# Reading a minibinder's interface with a NIPSNAP family protein

The surface this binder covers is part helix and part β-sheet, with adjoining loops, and it mixes aromatic and aliphatic side chains with charged ones. It belongs to a NIPSNAP family protein from the Terrabacteria group, possibly a single domain of it.

Target sequence: MVYELRVYRCMPGRKADVLTRFRDHTMGFFRKHGIHVVGFWETAVGELDELTYITRYESWEDREKKWGAFQADPEWHRVREKSHERGWLVEHIRTALLTATDFSPKV

Starting binder, 78 residues: SHIEDYNVVSSDNATQEELEELLLELINSPEYELSSIDPLGDKLIVIFEHKRKGIEVTVVFVREGDEYRLRSISVNRA

The predicted pose of the binder on its target:
Amino acid sequence: MVYELRVYRCMPGRKADVLTRFRDHTMGFFRKHGIHVVGFWETAVGELDELTYITRYESWEDREKKWGAFQADPEWHRVREKSHERGWLVEHIRTALLTATDFSPKV
Amino acid sequence: SHIEDYNVVSSDNATQEELEELLLELINSPEYELSSIDPLGDKLIVIFEHKRKGIEVTVVFVREGDEYRLRSISVNRA
């Protein structure tokens, strides 16, 4: 198993739109493409314009296949394009690929 | 070709010259910055991040003997 940490820095004033797109659309595409999500978090103290989430895959190759299919989905492209009609939603993406320690709870 | 016109370019659908030209575009771009270079098994994973838009470009090299060969370039969009 490999995990991918994804931290979106939202454009000022756009975090609610990012959350709405995840709730109403992105989660459906993750299910469609077999992408397992460990969780989504908002920062309570710190960088408040951030949305943080973690995905899980069987391997790097599994991640390339599933995430690649999601990113190439024309229906996702249409949703993404519509969400940007009033400007960009996300200013920056930071990622890290993670493996669990032997003491980590299973997630 | 411009890097943002693609989703995935790999040795399955492009020549090494085409992949290298796109990599040079990334390296020379004022819009992208190198974020990390990290080994993962027989691979070298190189991440570029767009400075102003939620776009991340993943470049994968695969180790073949004493060399790394460019395998793929993937454009990931928020």

On the target, helices supply W60, E61, R63, E64, W67, Q71 and R80. Strands supply E4, R6, Y8, E91 through T95, and L97, while W88 and V90 lie in a loop.

Each step edits the best binder so far, called the parent sequence, and is judged against it. Every structure and binding effect here, however plausible, is computed rather than measured.

## Step 1: K53→G

The binder's loop residue K53 rests against the target's W88 and forms a backbone hydrogen bond with its E91. Were the binder to take on K53→G, the predicted result would be a large loss of binding.

Glycine only grazes this region, and both interactions disappear. Lysine's long hydrocarbon stem probably covers the tryptophan ring, while glycine offers no cover and may loosen the loop. The parent sequence stays.

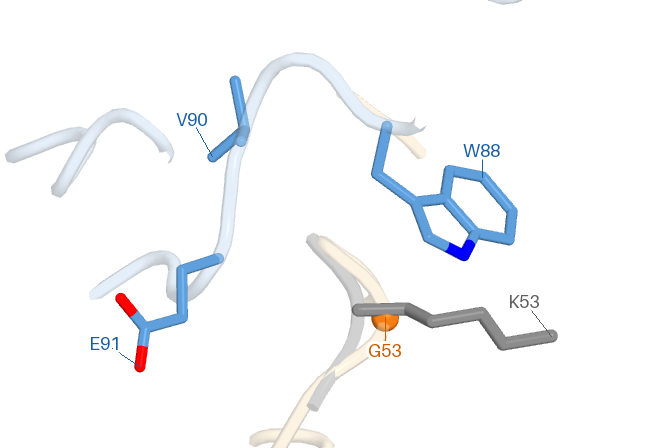
K53→G near the target's W88, V90 and E91, with the old side chain gray, the new one orange and target residues blue. Only one of the repeated predictions is pictured each time, with dashes for its possible hydrogen bonds; only those that persist from model to model count as bonds in the text.

## Step 2: R77→L

In binder strand 5, R77 hydrogen-bonds through its backbone to the target's Q71 and lies against the target's R80, despite their shared positive charge. Following R77→L, the binder is predicted to bind more weakly.

Leucine keeps both contacts and adds the target's W88, but the binder's K53 loses its backbone bond to E91. Removing the apparent repulsion brings no net benefit, perhaps because this polar spot suits a long, flexible side chain. R77 is retained.

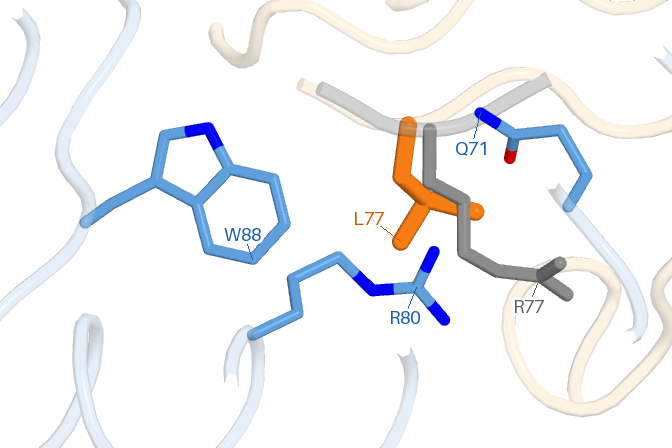
R77→L beside the target's Q71, R80 and W88.

## Step 3: R52→M

The binder's loop residue R52 only brushes the target's V90 and E91. The R52→M variant is predicted to bind about as well.

Methionine is just as peripheral, suggesting that arginine's charge gains little from the nearby glutamate. The edit is not kept.

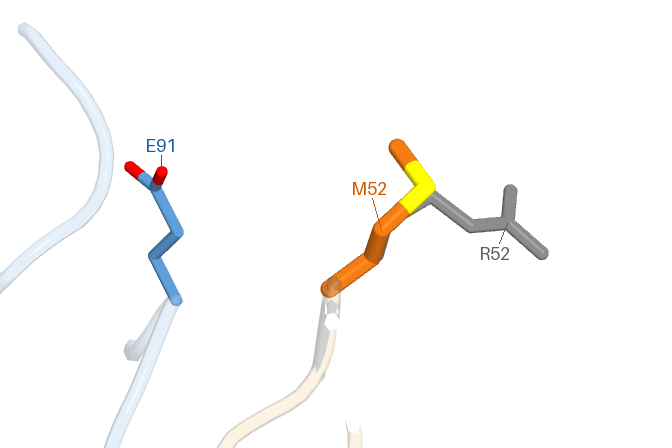
R52→M near the target's E91.

## Step 4: R77→K

This edit returns to the binder arginine that meets the target's Q71 and R80. Predicted binding after R77→K remains comparable.

Lysine reproduces those contacts, like charge included. Set beside leucine, it suggests that length or positive charge matters more than arginine's particular head group. The parent sequence is unchanged.

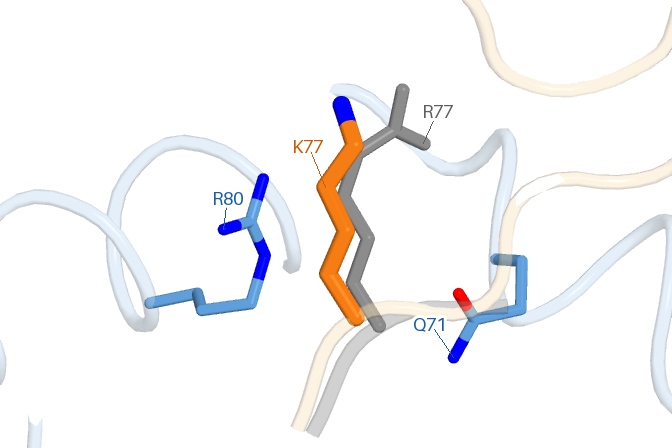
R77→K beside the target's Q71 and R80.

## Step 5: R52→K

The binder's R52, on the fringe of the target's V90 and E91, now becomes lysine. Once R52→K is made, the modelled interaction is preserved at the parent's level.

Lysine skims the same residues and the target's W88. With charged and neutral replacements both tolerated, the position appears permissive. R52 stays.

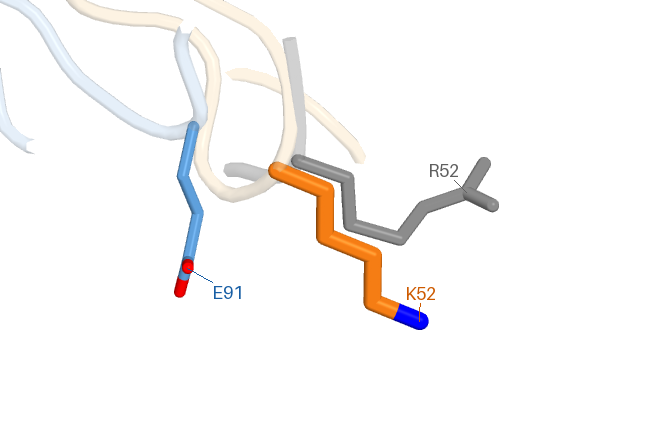
R52→K near the target's E91.

## Step 6: L40→M

L40, in binder strand 2, nestles against the target's W60 and L97. Checked in silico, L40→M looks like a downgrade.

Methionine reaches the same partners, so the contacts do not explain the loss. Its greater flexibility may make it costlier to hold in place. Leucine is retained.

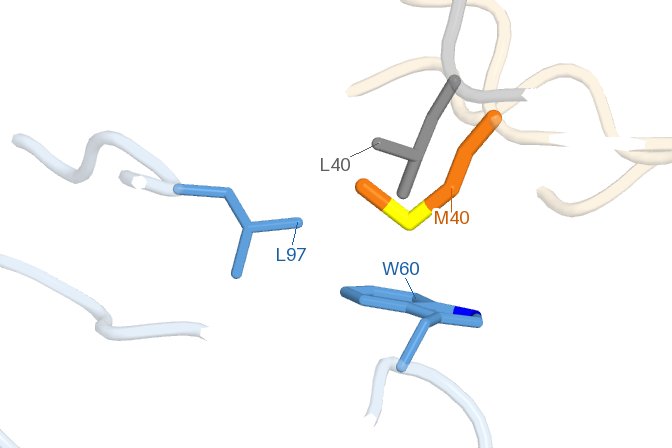
L40→M against the target's W60 and L97.

## Step 7: K43→L + S72→H + R77→N

The binder's K43, in strand 3, leans on the target's W60 and forms a salt bridge with its E61. In strand 5, S72 hardly reaches the target's E64, and R77 meets its Q71 and R80. Were the binder to take on all three edits, predicted binding would fall sharply.

L43 keeps W60 but cannot form the salt bridge, H72 remains marginal, and N77 keeps both partners. Elsewhere, the binder's E49 loses the target's H92. No single edit can be blamed, and none is kept.

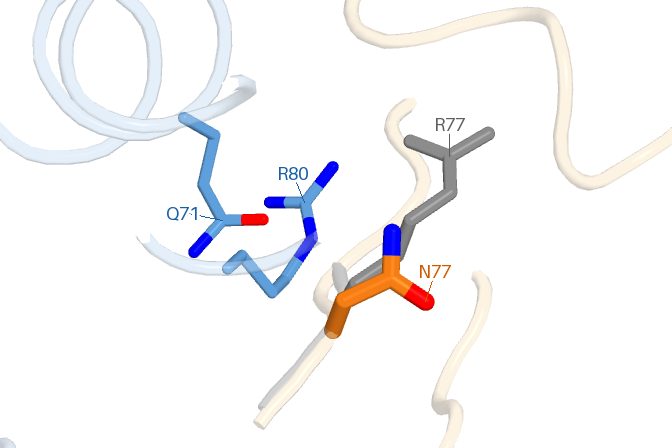
R77→N beside the target's Q71 and R80.

## Step 8: K43→Y

Here the binder's K43, partner to the target's W60 and E61, changes alone. Following K43→Y, the binder is expected to bind as strongly as before.

Tyrosine contacts both residues and hydrogen-bonds to E61, while the binder's R71 gains a salt bridge with the target's E64. A nonpolar body with a hydrogen-bonding tip seems able to stand in for lysine. The parent sequence stays.

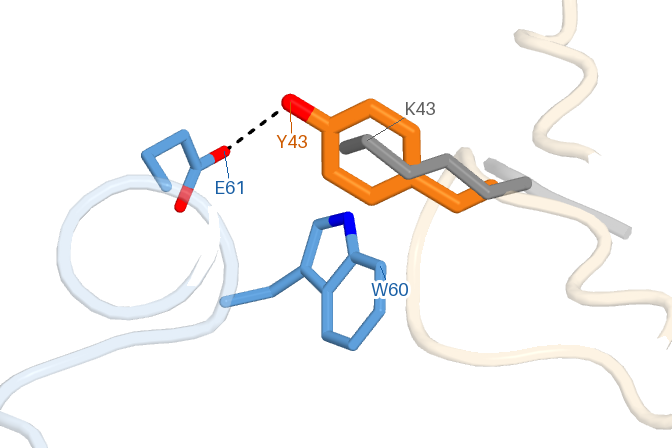
K43→Y beside the target's W60 and E61.

## Step 9: E33→A

E33, in binder strand 2, has no lasting contact with the target. The E33→A variant binds about as well in the prediction.

Alanine makes no stable contact either, so this charge appears dispensable. The edit is not carried forward.

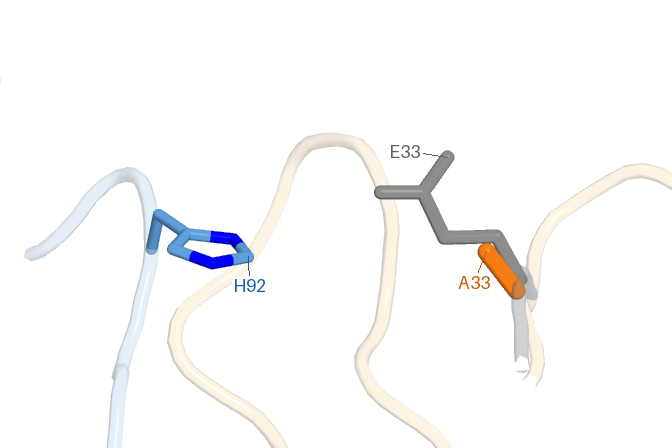
E33→A, with the target's H92 drawn.

## Step 10: A78→W

The binder's last residue, A78, tucks against the target's Y8, V90 and I93, and its backbone hydrogen-bonds to the target's R80. Predicted binding after A78→W deteriorates severely.

Tryptophan keeps V90 and I93 but loses Y8 and R80. The binder's K53 and G54 also lose their backbone bonds to the target's E91 and V90. The ring is probably too large for this niche and displaces the neighboring loop. Alanine stays.

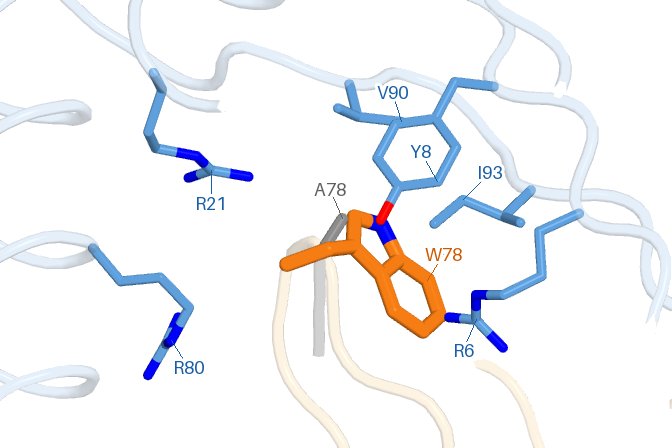
A78→W among the target's R6, Y8, R21, R80, V90 and I93.

## Step 11: L40→K + V75→I + A78→V

The binder's L40 touches the target's W60 and L97, V75 grazes its Q71, and A78 sits by its Y8, V90 and I93. Once these edits are made, the predicted interaction is badly undermined.

The variant cannot be placed reliably on the target, so there are no new contacts to read. A charge on the hydrophobic patch or crowding at position 78 could contribute, but neither is isolated. All three edits are dropped.

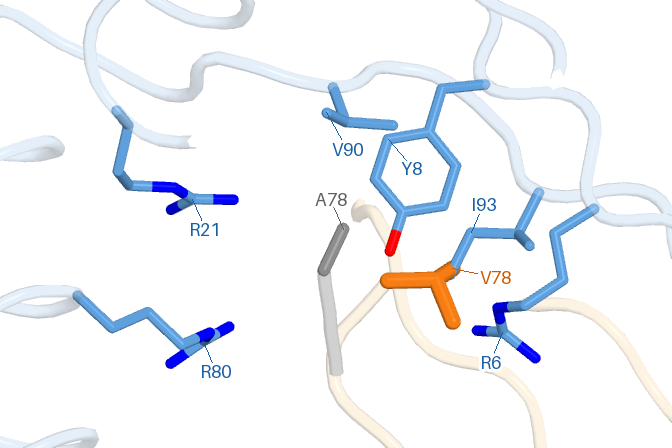
A78→V laid onto the parent's pose, near the target's Y8, R80, V90 and I93.

## Step 12: I45→F

I45, in binder strand 3, lies against the target's W60. Checked in silico, I45→F looks like an upgrade.

Phenylalanine spans both W60 and L97, while the binder's L40 withdraws from them and its K43 leaves W60. The binder's N7 and V8 also gain contacts with the target's helical Q71, E64 and G68. One broad ring probably covers the hydrophobic patch better than several aliphatic chains. This variant becomes the parent sequence.

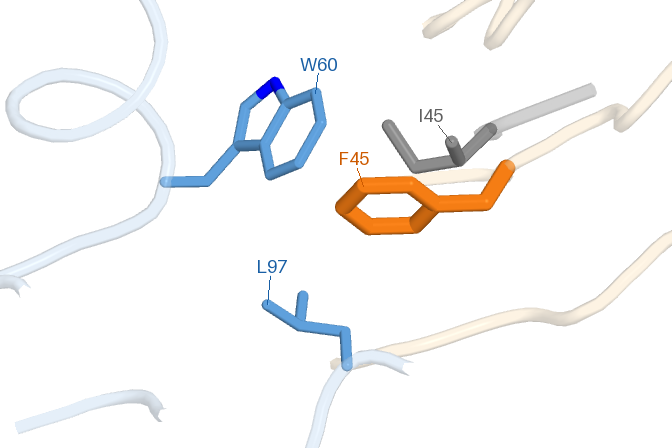
I45→F against the target's W60 and L97.

## Step 13: F45→L + K53→I + V75→I

The binder's F45 covers the target's W60 and L97, K53 rests on its W88, and V75 scarcely meets its Q71. Were the binder to take on this trio, the predicted result would be much weaker binding.

L45 reaches only W60, and the binder's L40 returns to the patch. I53 still touches W88 and I75 stays marginal, but the binder's G54 and E56 lose hydrogen bonds to the backbone of the target's E91 and T95. The loss fits a preference for a ring at 45, though any of the edits could contribute. The parent sequence stands.

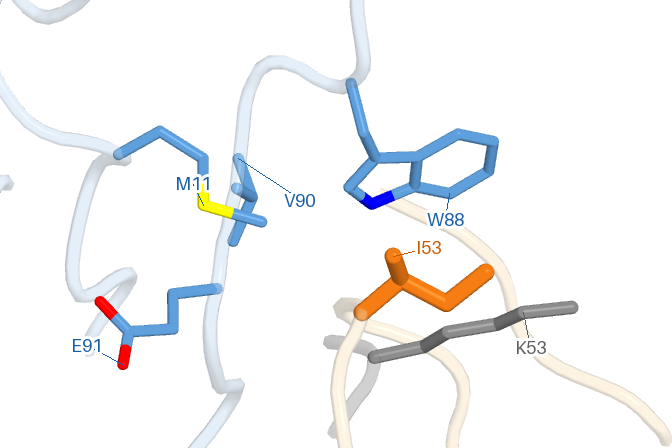
K53→I near the target's M11, W88, V90 and E91.

## Step 14: L24→K

L24 lies in the binder's helix and makes no persistent target contact. Following L24→K, the binder is predicted to bind as strongly as before.

Lysine also stays clear of the target, which probably accounts for the lack of effect. The edit is not kept.

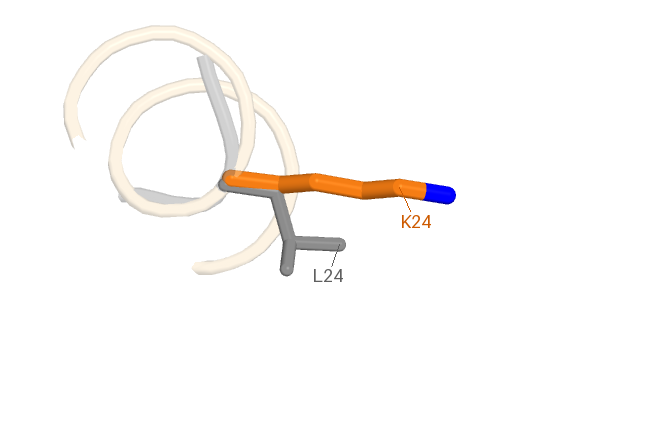
L24→K, with no target residue close enough to draw.

## Step 15: N76→K

In the current parent sequence, N76 of strand 5 hydrogen-bonds to the target's R63. The N76→K variant is predicted to bind better.

Lysine forms a salt bridge with the target's E4 and both touches and hydrogen-bonds to its T95. The backbone of the binder's R77 also gains a bond to the target's R6. These gains apparently outweigh placing a positive charge near R63. K76 joins F45 in the parent sequence.

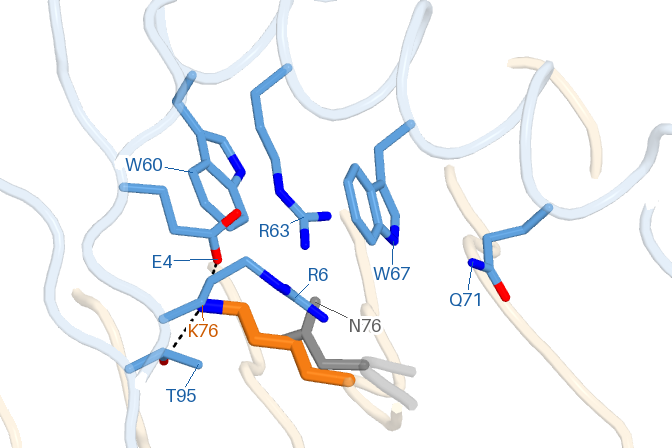
N76→K among the target's E4, R6, R63, W67 and T95.

## Step 16: E56→D + T58→I + K76→N

In binder strand 4, E56 hydrogen-bonds to the side chain and backbone of the target's T95, and T58 touches its W60. The binder's K76 engages the target's E4 and T95. Predicted binding after these three edits improves.

The shorter D56 gives up those hydrogen bonds and sits near the target's acidic E4, but forms a salt bridge with its R6. I58 offers W60 a fully nonpolar side chain, and N76 hydrogen-bonds to the target's R63 and W67. Since position 76 simply reverts, the gain likely comes from D56, I58 or both. This variant becomes the parent sequence.

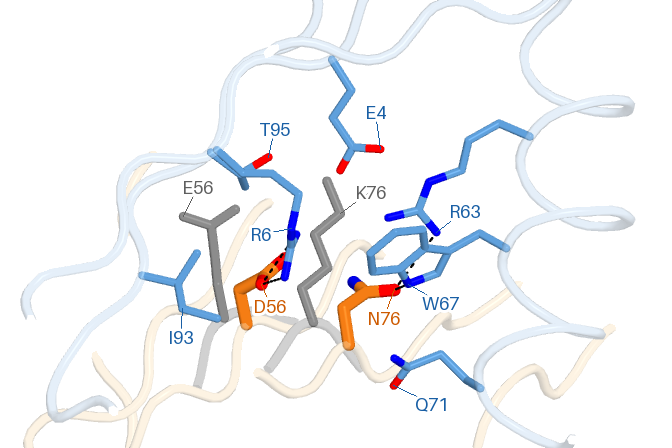
K76→N + E56→D near the target's E4, R6, R63, W67 and T95.

## Step 17: L24→K

The binder's helical L24, still without a stable target contact, is edited again in the new parent sequence. Once L24→K is made, the modelled interaction is severely undermined.

No dependable binding pose emerges, although the same edit is neutral in step 14. Contacts cannot explain the difference. Leucine may support the binder's own fold in a way this background depends on. L24 stays.

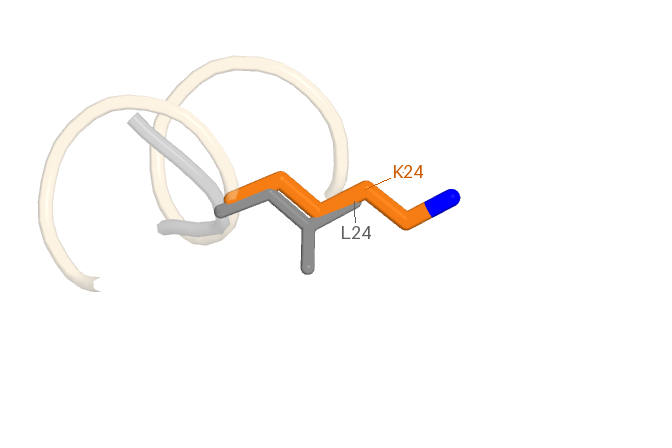
L24→K laid onto the parent's pose, with no target residue close enough to draw.

## Step 18: Y68→W

Y68, in binder strand 5, has no regular contact with the target. Checked in silico, Y68→W looks like a major downgrade.

The variant finds no convincing placement on the target. Interface contacts offer no explanation, though the larger ring might disturb the binder's internal packing. Tyrosine is retained.

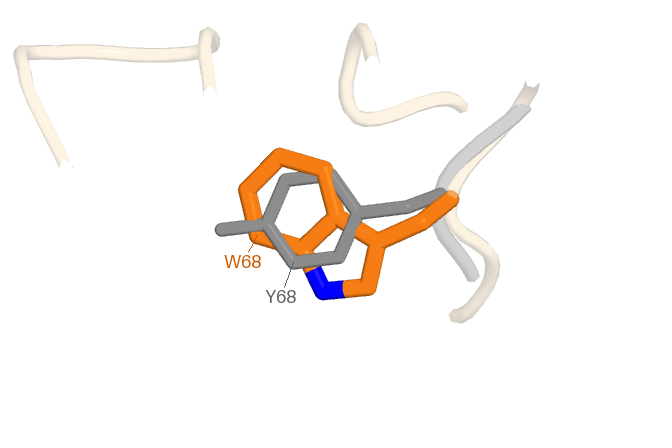
Y68→W laid onto the parent's pose, with no target residue close enough to draw.

## Step 19: Y6→R

The binder's Y6 sits in a loop, without sustained target contact. Were the binder to take on Y6→R, no change in binding would be expected.

Arginine also fails to engage the target, so this position seems to contribute little. The parent sequence stays.

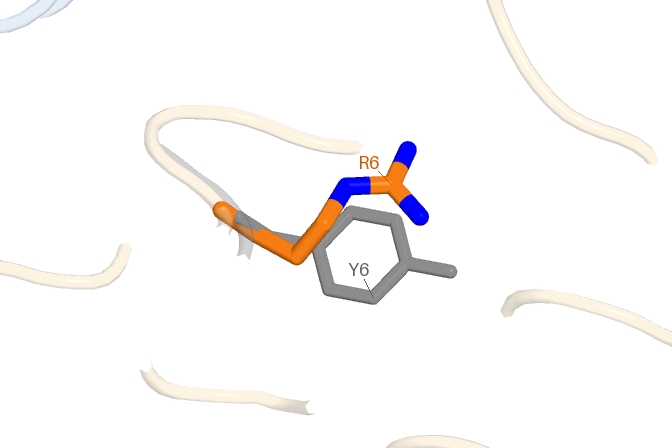
Y6→R, with no target residue close enough to draw.

## The best design and what the target wants

The best design comes from step 16 and differs from the start by I45→F + E56→D + T58→I. Its modelled interface is confident, and its predicted binding is far better than the starting binder's.

Final binder: SHIEDYNVVSSDNATQEELEELLLELINSPEYELSSIDPLGDKLFVIFEHKRKGIDVIVVFVREGDEYRLRSISVNRA

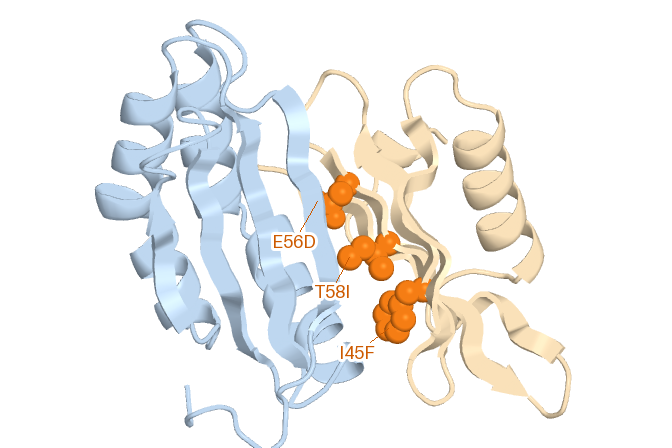
The final complex, with the target pale blue, the binder pale orange and side chains that differ from the start as orange spheres.

The predictions favor nonpolar cover for the target's W60 and L97, with an aromatic ring at binder position 45, accompanied by I58 and V60. Position 43 suits a long side chain whose tip can bond to the target's E61.

Near the target's E4, R6 and T95, they favor complementary charge, either from binder K76 or from D56 alongside N76. The latter arrangement scores best in the company of I58, and their separate contributions remain unknown.

Along the target's W88 to H92, the favored designs keep a substantial side chain at binder position 53, backbone hydrogen bonds from that loop, and E49 against H92. Arginine or lysine suits binder position 77, and a small residue suits 78.

The predictions discourage glycine at binder position 53, leucine at 77, tryptophan at 78 and, in the starting background, methionine at 40. Binder positions 6, 33 and 52 tolerate the edits tried, but L24 and Y68 are best left alone, since even a residue with no target contact can matter to predicted binding.